Stepwise replacements in a minibinder against a bacterial DUF4280 domain-containing protein

The target was a DUF4280 domain-containing protein from bacteria.

Target sequence: MPEFLTTGCMLTCSFGVTPSAFVALELPGKPVIMGMTTATFTEIIPIDNVPPFGMCSSIANPEVASATAAAMGVLTPMPCVPVIAEPWDPPSESVSFEGMPLALVSSTCMCAWGGEIAVDVPAEFVATTET

Starting binder sequence: SNYVYLEIPVNPEDVDKLTDPDITVDKDGNPVITVDGFTITYDLENGIATVRSPQGRYADIKLKDPDKAIPLEFPLQ

Folding the sequences together gives this model.
């Protein structure tokens, strides 16, 4: 089981309807584990690193708040557009790339709308557990 | 293969056991290993191994993790 966050790790958001698959930045000299590119803890770019989680149900999301108000207070989910301002936490204490610690499969980050984003299934286990 | 596979020892005692014939020593006494254009420099004073690609990009690995070598691959390009 890889310790580090890699491309293909299955992510969840606590307000997201569906999981999404993490995508690490491809850079020369960046470490790879079992063919899967690792990520530094700063790799939090919406869509590029962290694809949408389908629909969002957080009332803190302005689109959700607006749609819910239009529906007379009935919670109305809207398409997820993640907004992430802080790095994956905790970072690795042992491995860094160009001064930036790697992110771990135990790391989380927070969406501005209050969603906790975490690794649910590491990339290695996605291949094995779905059989 | 487009990758070089490296297992980086994380215990300083294991660095002393390296017997690779391509190991050299820099001016400060630190071991240096060259593999496929990558260099691995062991800074034993600070307990850090640095893997530097031919393009000049680098990764640092702390040597004091009590768990075994960290198996990492590095793309050749």
């Amino acid at each position: 089981m890889p310790e580090f966050l890699t491309t293909g790790c299955m992510l969840t958001c606590s307000f997201g309807v569906t999981p999404s698959a993490f995508v690490a930045l491809e850079l020369p000299g960046k470490p790879v584990i079992m063919g899967m590119t690792t990520a530094t803890f700063t790799e939090i770019i919406p869509i590029d690193n962290v694809p949408p989680f389908g629909m969002c149900s957080s009332i803190a999301n302005p689109e959700v708040a607006s749609a819910t108000a239009a529906a007379m207070g009935v919670l109305t989910p809207m398409p997820c557009v993640p907004v992430i301002a802080e790095p994956w936490d905790p970072p690795s204490e042992s491995v860094s790339f160009e001064g930036m610690p790697l992110a771990l499969v135990s790391s989380t980050c927070m969406c501005a709308w209050g969603g906790e984003i975490a690794v649910d299934v590491p990339a290695e286990f996605v291949a094995t557990t779905e059989t | 293969s487009n990758y070089v596979y490296l297992e980086i020892p994380v215990n300083p005692e294991d660095v002393d056991k390296l017997t690779d014939p391509d190991i050299t020593v820099d001016k400060d006494g630190n071991p240096v290993i060259t593999v496929d254009g990558f260099t691995i420099t062991y800074d034993l004073e600070n307990g850090i191994a640095t893997v530097r690609s031919p393009q000049g990009r680098y990764a640092d690995i702390k040597l004091k993790d009590p768990d075994k070598a960290i198996p990492l691959e590095f793309p050749l390009q």

All structures and binding outcomes described here were predicted by computation, and none was measured.

Step 1. The starting binder, the initial reference, received Y58->F + A59->E + E73->D. Y58 and E73 had made backbone hydrogen bonds with target E98 and V32, respectively, and rested against them, while A59 had grazed target P31, S96 and F97. The predicted call was greatly reduced binding. No reliable complex emerged, and the reference was kept. A glutamate may have been costly beside the nonpolar target P31 and F97, although the replacements were not tested separately.

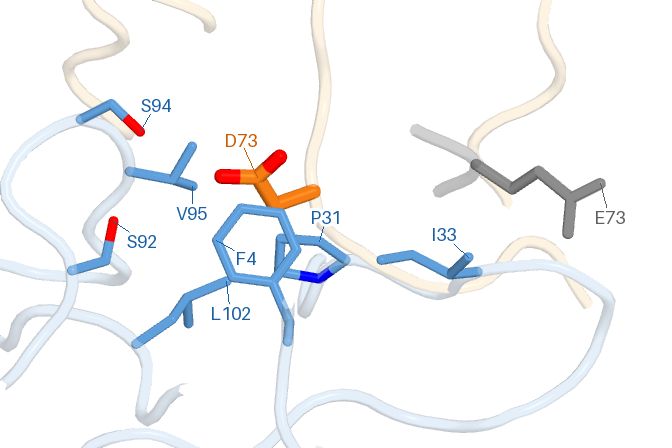
Binder E73->D in superposition near target P31, I33 and V95, with the old side chain gray, the new one orange and target residues blue. The close-ups each come from a single predicted structure, whose polar contacts are dashed; the text goes by what most predictions agree on, which may be fewer bonds.

Step 2. In Y58->F + D60->F + L72->A, binder Y58 and D60 had been hydrogen-bonded through the backbone to target E98 and S96, and L72 had leaned on target I33. Were the binder to take these on, the predicted result would be a large loss of binding. The variant could not be placed with confidence and was dropped. Alanine plausibly gave up hydrophobic contact with target I33, while D60->F put a bulky ring at a formerly polar position.

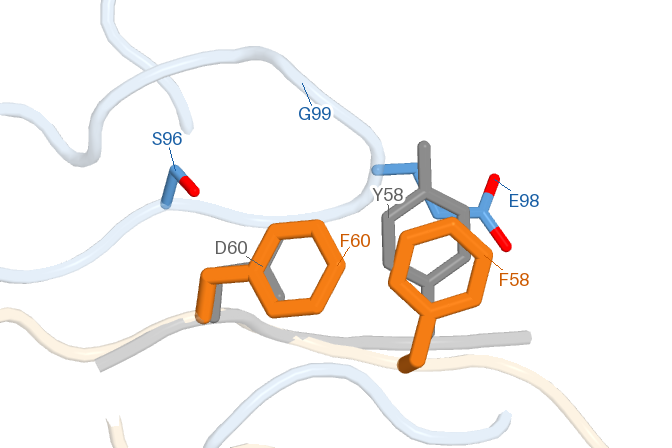
Binder Y58->F + D60->F with target S96, E98 and G99.

Step 3. S53->A + F74->W altered a binder serine that had brushed target G29 and a phenylalanine that had lain against target P31. With this pair adopted, the target was predicted to be held far more weakly. The binding mode became uncertain, and the reference stood. Aromatic rings stack well on proline, but the larger indole may not have fitted, and the lost serine hydroxyl could also have mattered.

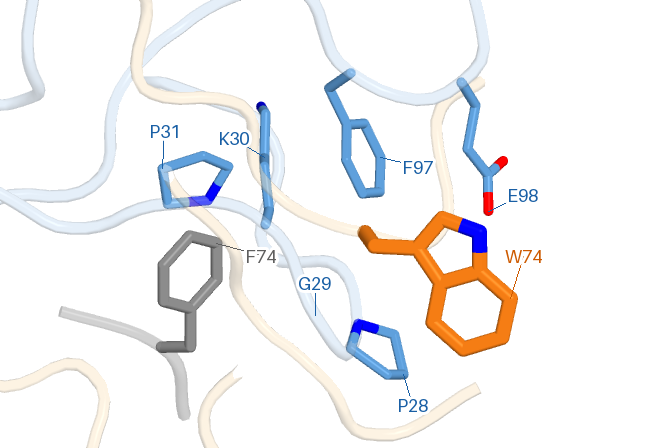
Binder F74->W in superposition near target G29, P31 and F97.

Step 4. Next came I23->A + E45->K + D67->Y + I70->R. Of these binder residues only I70 had reached the target, lightly, at F4, S94 and V95. The prediction was enhanced binding, and the variant became the reference. Y67 settled against target E3, F4, S94 and V95, while R70 hydrogen-bonded to the backbone of target M1 and touched I33. Binder D65 also gained a hydrogen bond to target S94, whereas A23 and K45 stayed clear. The wider interface and a more positive charge facing an acidic target may both have helped.

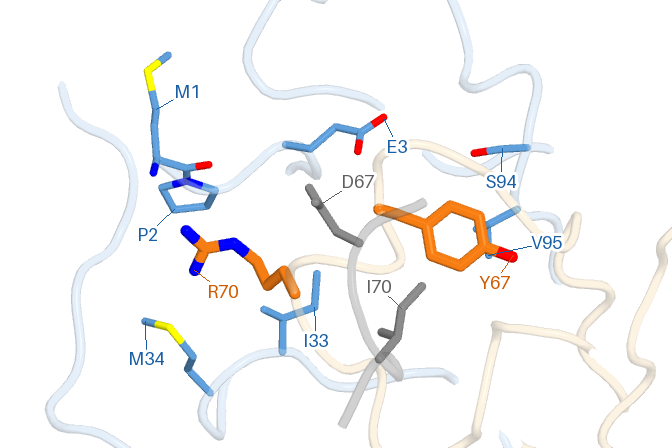
Binder I70->R + D67->Y in superposition near target M1, E3, I33, S94 and V95.

Step 5. The replacements were Y5->F + D65->L + F74->L + P75->D. Binder Y5 had made no lasting contact, and D65 had hydrogen-bonded to target S94 while lying near the like-charged E3. F74 had covered target G29 and P31, and P75 had met V32. Taking these on was predicted to cost much of the binding. No dependable arrangement was found, and the set was discarded. Losing a ring and a hydrogen bond while placing an acid beside target V32 probably outweighed any relief of repulsion.

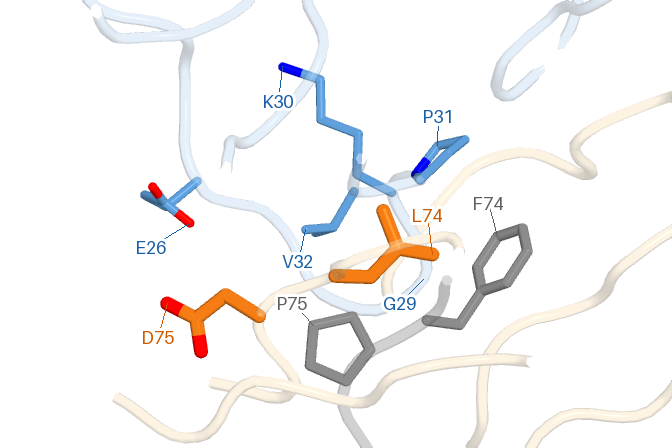
Binder P75->D + F74->L in superposition near target G29, P31 and V32.

Step 6. Q55->Y + P71->F changed a binder glutamine that had rested on target P28 and a proline at the fringe of target V32 and I33. The target was expected to be held much more weakly as a result. The modelled placement was unreliable, so the reference remained. Either new ring may have crowded this target loop.

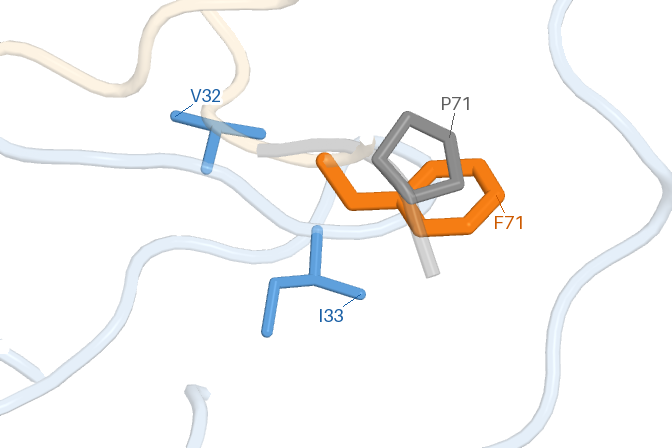
Binder P71->F in superposition near target V32 and I33.

Step 7. This step examined Y5->R + A59->T + I61->T. Binder Y5 had been away from the interface, A59 against target P31, and I61 against target V95. Sharply reduced binding was predicted. The variant had no well-defined position on the target and was set aside. Both threonines brought hydroxyls to nonpolar contacts, a likely penalty, though R5 might also have disturbed the binder's fold.

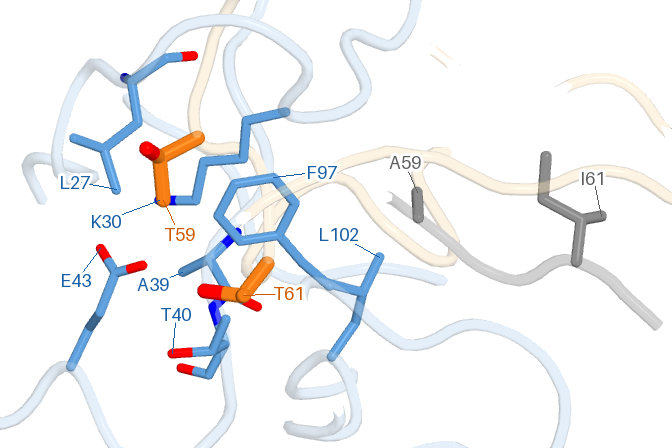
Binder A59->T + I61->T in superposition near target L27, K30, F97 and L102.

Step 8. Among V4->L + Y5->R + E13->K + D65->K, only binder D65 had engaged the target, hydrogen-bonding to S94 close to the acidic E3. Were these adopted, the computed result would be a loss of binding. The binder docked differently, none of the new residues made a persistent contact, and the reference was retained. K65 formed no salt bridge with target E3, so the charge reversal apparently surrendered a hydrogen bond without compensation.

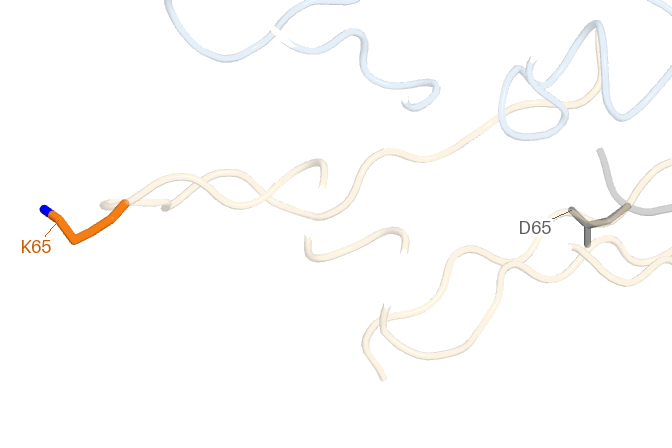
Binder D65->K in superposition, with no target residue near enough to be drawn.

Step 9. A59->V + P71->A involved a binder alanine resting on target P31 and a proline skimming target V32 and I33. With both in place, the target was predicted to be held more tightly, and the variant became the reference. V59 kept the contact with target P31, and A71 met I33. The binder shifted, so that R57 reached target G29, K68 reached E3, and Y58 added a hydrogen bond to E98. Binder Q55, R57 and I61 lost contact with target P28, F97 and V95, respectively. Valine favors strands and, unlike glutamate or threonine, is wholly nonpolar, which may have suited this site, although A71 could share the credit.

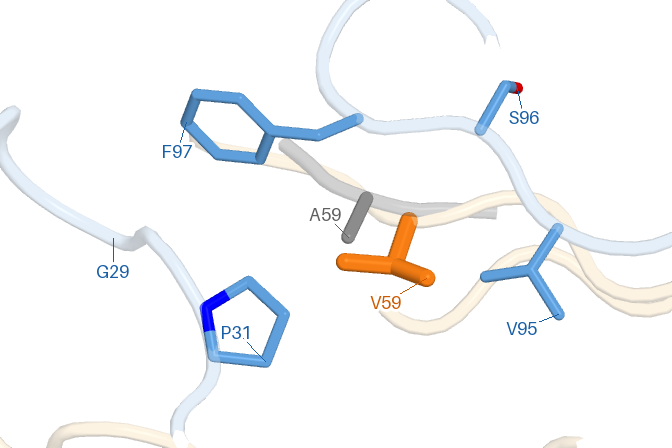
Binder A59->V with target G29, P31, V95, S96 and F97.

Step 10. D22->N + P66->K + L76->K concerned three binder loop residues, none in regular contact with the target. The predicted call was enhanced binding, and all three were carried forward. The new side chains also stayed off the target. Elsewhere, binder R70 formed a salt bridge with target E3 as K68 lost its own, I61 regained target V95, E73 settled on V32, and D65 lost its hydrogen bond to S94. Direct contacts did not explain the gain, though added positive charge may have favored the acidic target.

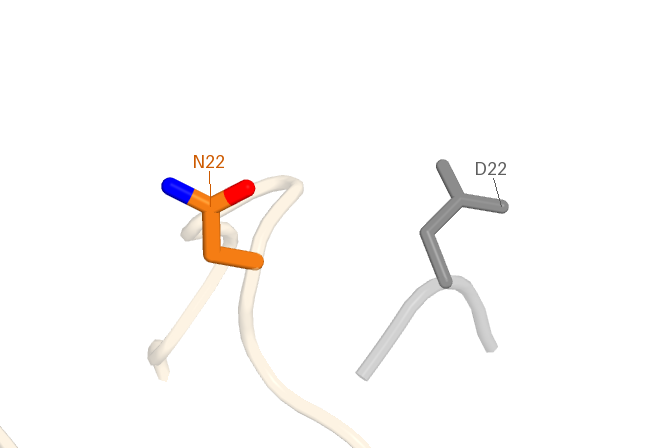
Binder D22->N in superposition, with no target residue within drawing range.

Step 11. The next set was R57->N + Y58->F + V59->A + P75->E. Binder R57 had lain along target P28, G29 and E98, with a hydrogen bond to the P28 backbone and a salt bridge to E98. Y58 had paired with target E98, V59 had touched P31 and F97, and P75 had touched G29. Accepting the set was predicted to bring a severe loss of binding. No credible complex was obtained, and the reference stood. Asparagine lacks arginine's reach and charge, and the smaller alanine probably thinned the hydrophobic contact.

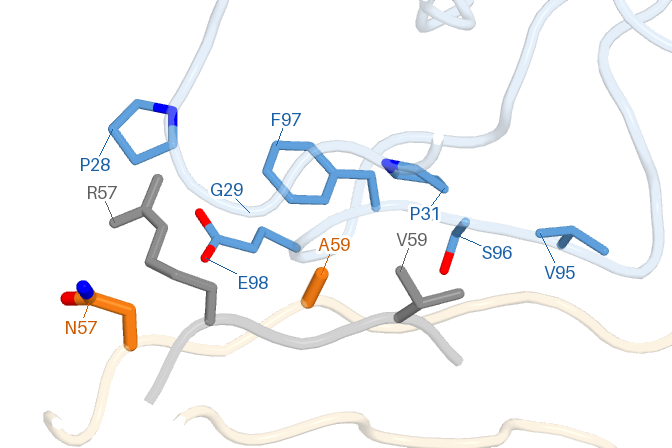
Binder R57->N + V59->A in superposition near target P28, P31, F97 and E98.

Step 12. L72->K + F74->I replaced two binder residues that had both pressed on target P31, with L72 also reaching I33. Under this change the predicted hold on the target was far weaker. The docking was uncertain, and the pair was rejected. A charge on this nonpolar patch and the loss of a flat ring against proline were both plausible causes.

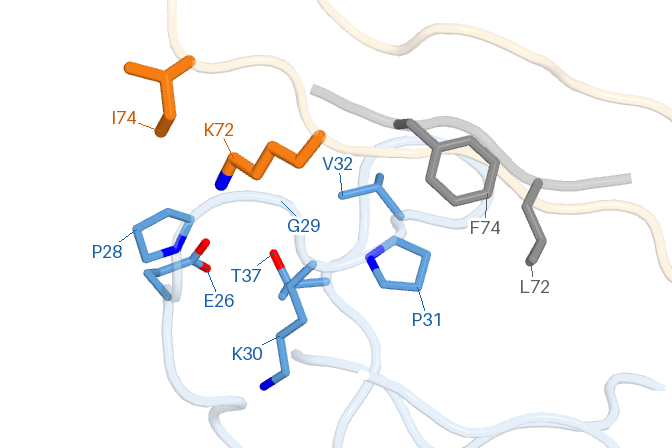
Binder L72->K + F74->I in superposition near target K30, P31 and V32.

Step 13. D60->G + L72->M + F74->Q revisited the same binder contacts with target P31 and I33, together with the backbone partner of target S96. The prediction was strongly reduced binding, leaving the reference unchanged. The binder took a different position, in which none of the three new residues stayed in contact. Glycine may have loosened the pairing strand, and polar glutamine was probably a poor substitute for the ring.

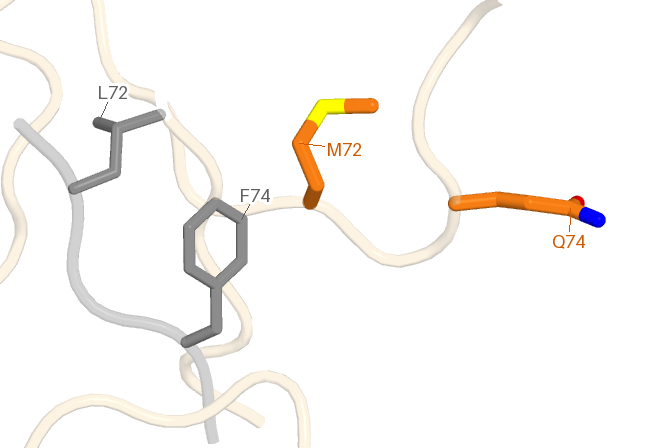
Binder L72->M + F74->Q in superposition, with no target residue close enough to show.

Step 14. In Y3->F + Y58->E + E73->Q, binder Y3 had touched target V32, while Y58 and E73 had paired by backbone with target E98 and V32. Were the binder to take these on, essentially no change in binding would be expected, so the reference was kept. Both pairings survived, F3 also reached target G35, and Q73 hydrogen-bonded to the backbone of target M34. Among other small exchanges, binder R57 lost its salt bridge to target E98 and I61 left V95. Gains and losses may have cancelled, and the main-chain bonds at position 58 evidently did not require a ring.

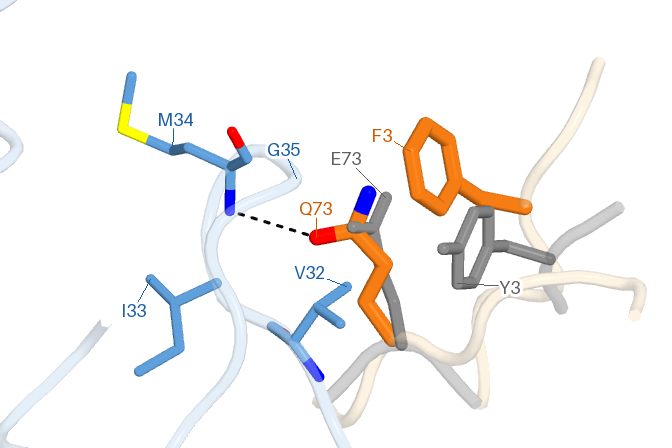
Binder E73->Q + Y3->F with target V32, I33, M34 and G35.

Step 15. R70->Q + P75->L removed a binder arginine that had formed a salt bridge with target E3 and leaned on V95, and a proline lying against target G29. With the pair adopted, the target was predicted to be held far less tightly. No trustworthy placement resulted, and the variant was dropped. Glutamine could not keep the salt bridge, but the loss of proline's compact, rigid ring may have mattered as much or more.

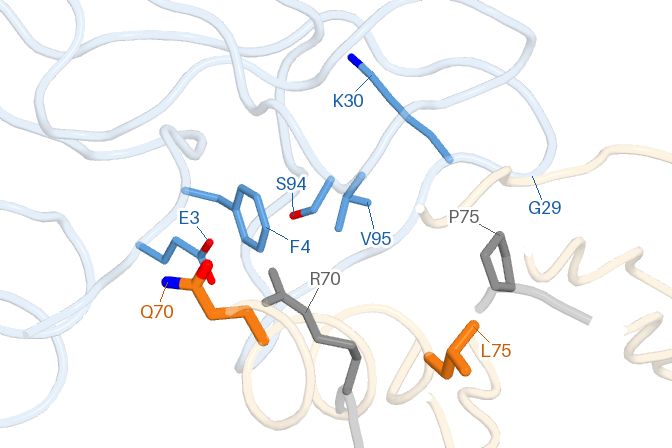
Binder R70->Q + P75->L in superposition near target E3, G29 and V95.

Step 16. Y58->V + I61->R acted on binder residues that had paired with target E98 and rested on target V95, respectively. The predicted call was a steep fall in binding. The complex was poorly defined, and the reference remained. Since position 58 had already tolerated losing its ring, the long, charged arginine facing target V95 was the likelier cause.

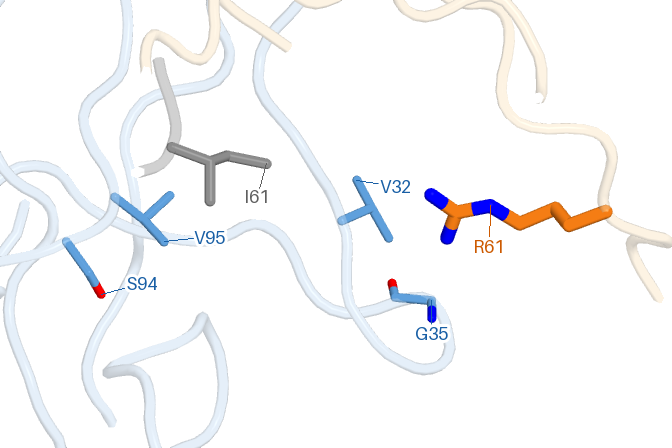
Binder I61->R in superposition near target V32, S94 and V95.

Step 17. D16->K + K64->D reversed two binder charges. D16 had sat in a helix away from the target, and K64 had only grazed target S94. The predicted result of taking these on was an improvement in binding, and the variant became the reference. Neither new residue held a target contact. Binder E73 gained a hydrogen bond to the backbone of target M34, P75 moved from target G29 to V32, and L72 left I33. Net charge was unchanged, and the contacts offered no clear explanation.

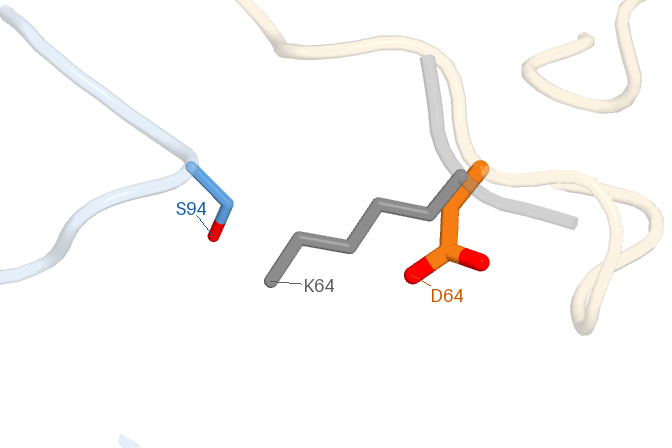
Binder K64->D with target S94.

Step 18. The replacements were E13->K + T19->D + Y58->T + R70->L. Binder E13 and T19 had been off the interface, and Y58 had paired with target E98. R70 had made a salt bridge to target E3, a hydrogen bond to S94 and a contact with V95. The target was predicted to be held about equally tightly, and the reference was retained. T58 kept the backbone bonds and added a hydrogen bond to target E98, whereas L70 only brushed V95, and K13 and D19 stayed clear. Binder R57 gained a hydrogen bond to target P28, L72 regained I33, and E73 lost its bond to M34. The salt bridge thus appeared dispensable, perhaps because other contacts compensated.

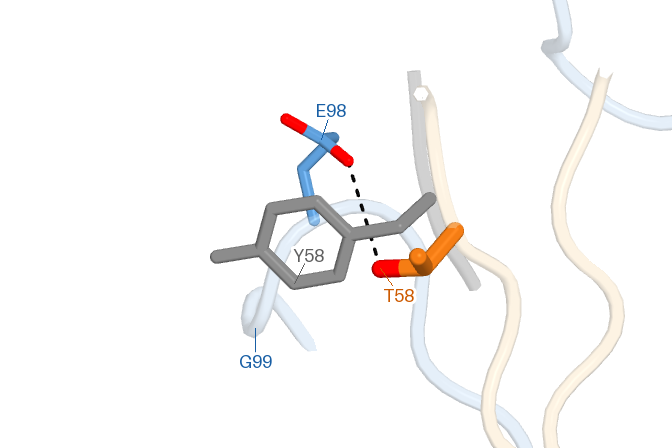
Binder Y58->T with target E98 and G99.

Step 19. S53->K + R70->L + E73->I + F74->Y was then examined. Binder S53 had skimmed target G29, R70 had engaged E3, S94 and V95, E73 had hydrogen-bonded to V32 and M34, and F74 had covered P31. Greatly reduced binding was predicted. The variant could not be reliably positioned and was discarded. Because L70 had been tolerated in step 18, suspicion fell on the bulkier K53, the nonpolar I73 or the added hydroxyl of Y74.

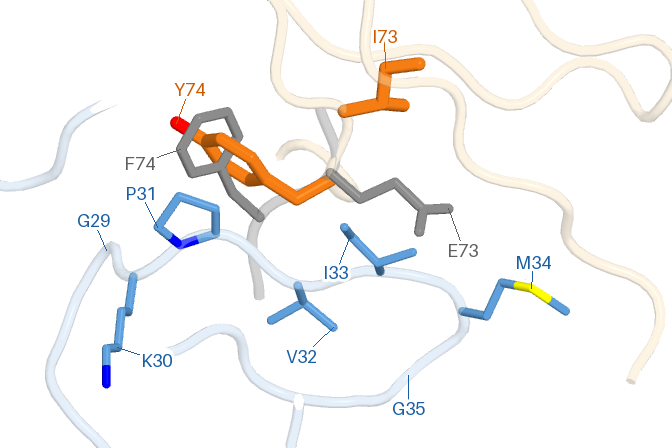
Binder E73->I + F74->Y with target P31, V32, I33 and M34.

The best design was the reference from step 17, which combined the replacements of steps 4, 9, 10 and 17. It was predicted to bind far better than the starting binder, with a confidently modelled interface.

Final binder sequence: SNYVYLEIPVNPEDVKKLTDPNATVDKDGNPVITVDGFTITYDLKNGIATVRSPQGRYVDIKLDDKYKARALEFPKQ

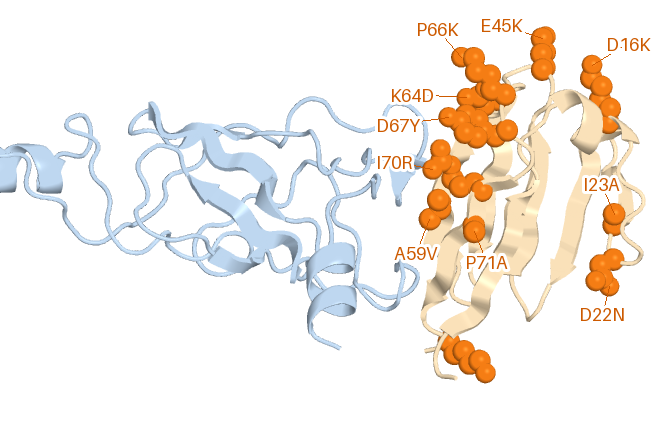
The whole final complex, with the target pale blue, the binder pale orange and side chains differing from the start as orange spheres.

The predictions favored a binder that paired backbone to backbone along two stretches, with binder positions 58, 60 and 62 against target E98, S96 and S94, and position 73 against target V32. Position 58 accepted tyrosine, glutamate or threonine, and position 73 glutamate or glutamine. Nonpolar side chains were favored alongside these pairings, with V59 on target P31 and F97, I61 on V95, F74 on P31, P75 on V32, and an aromatic residue at position 3 on V32 and G35. Binder R57 spanned target P28, G29, F97 and E98, while R70 engaged target E3, S94 and V95 but appeared replaceable in one setting.

The predictions argued against polar or charged residues at binder positions 59 and 61, added bulk at 55 or 71, and any tested departure from S53, R57, D60, D65, L72, F74 or P75. Because replacements always came in groups, these preferences remained inferences about single positions. Added positive charge away from the interface accompanied some predicted gains, but did not guarantee one.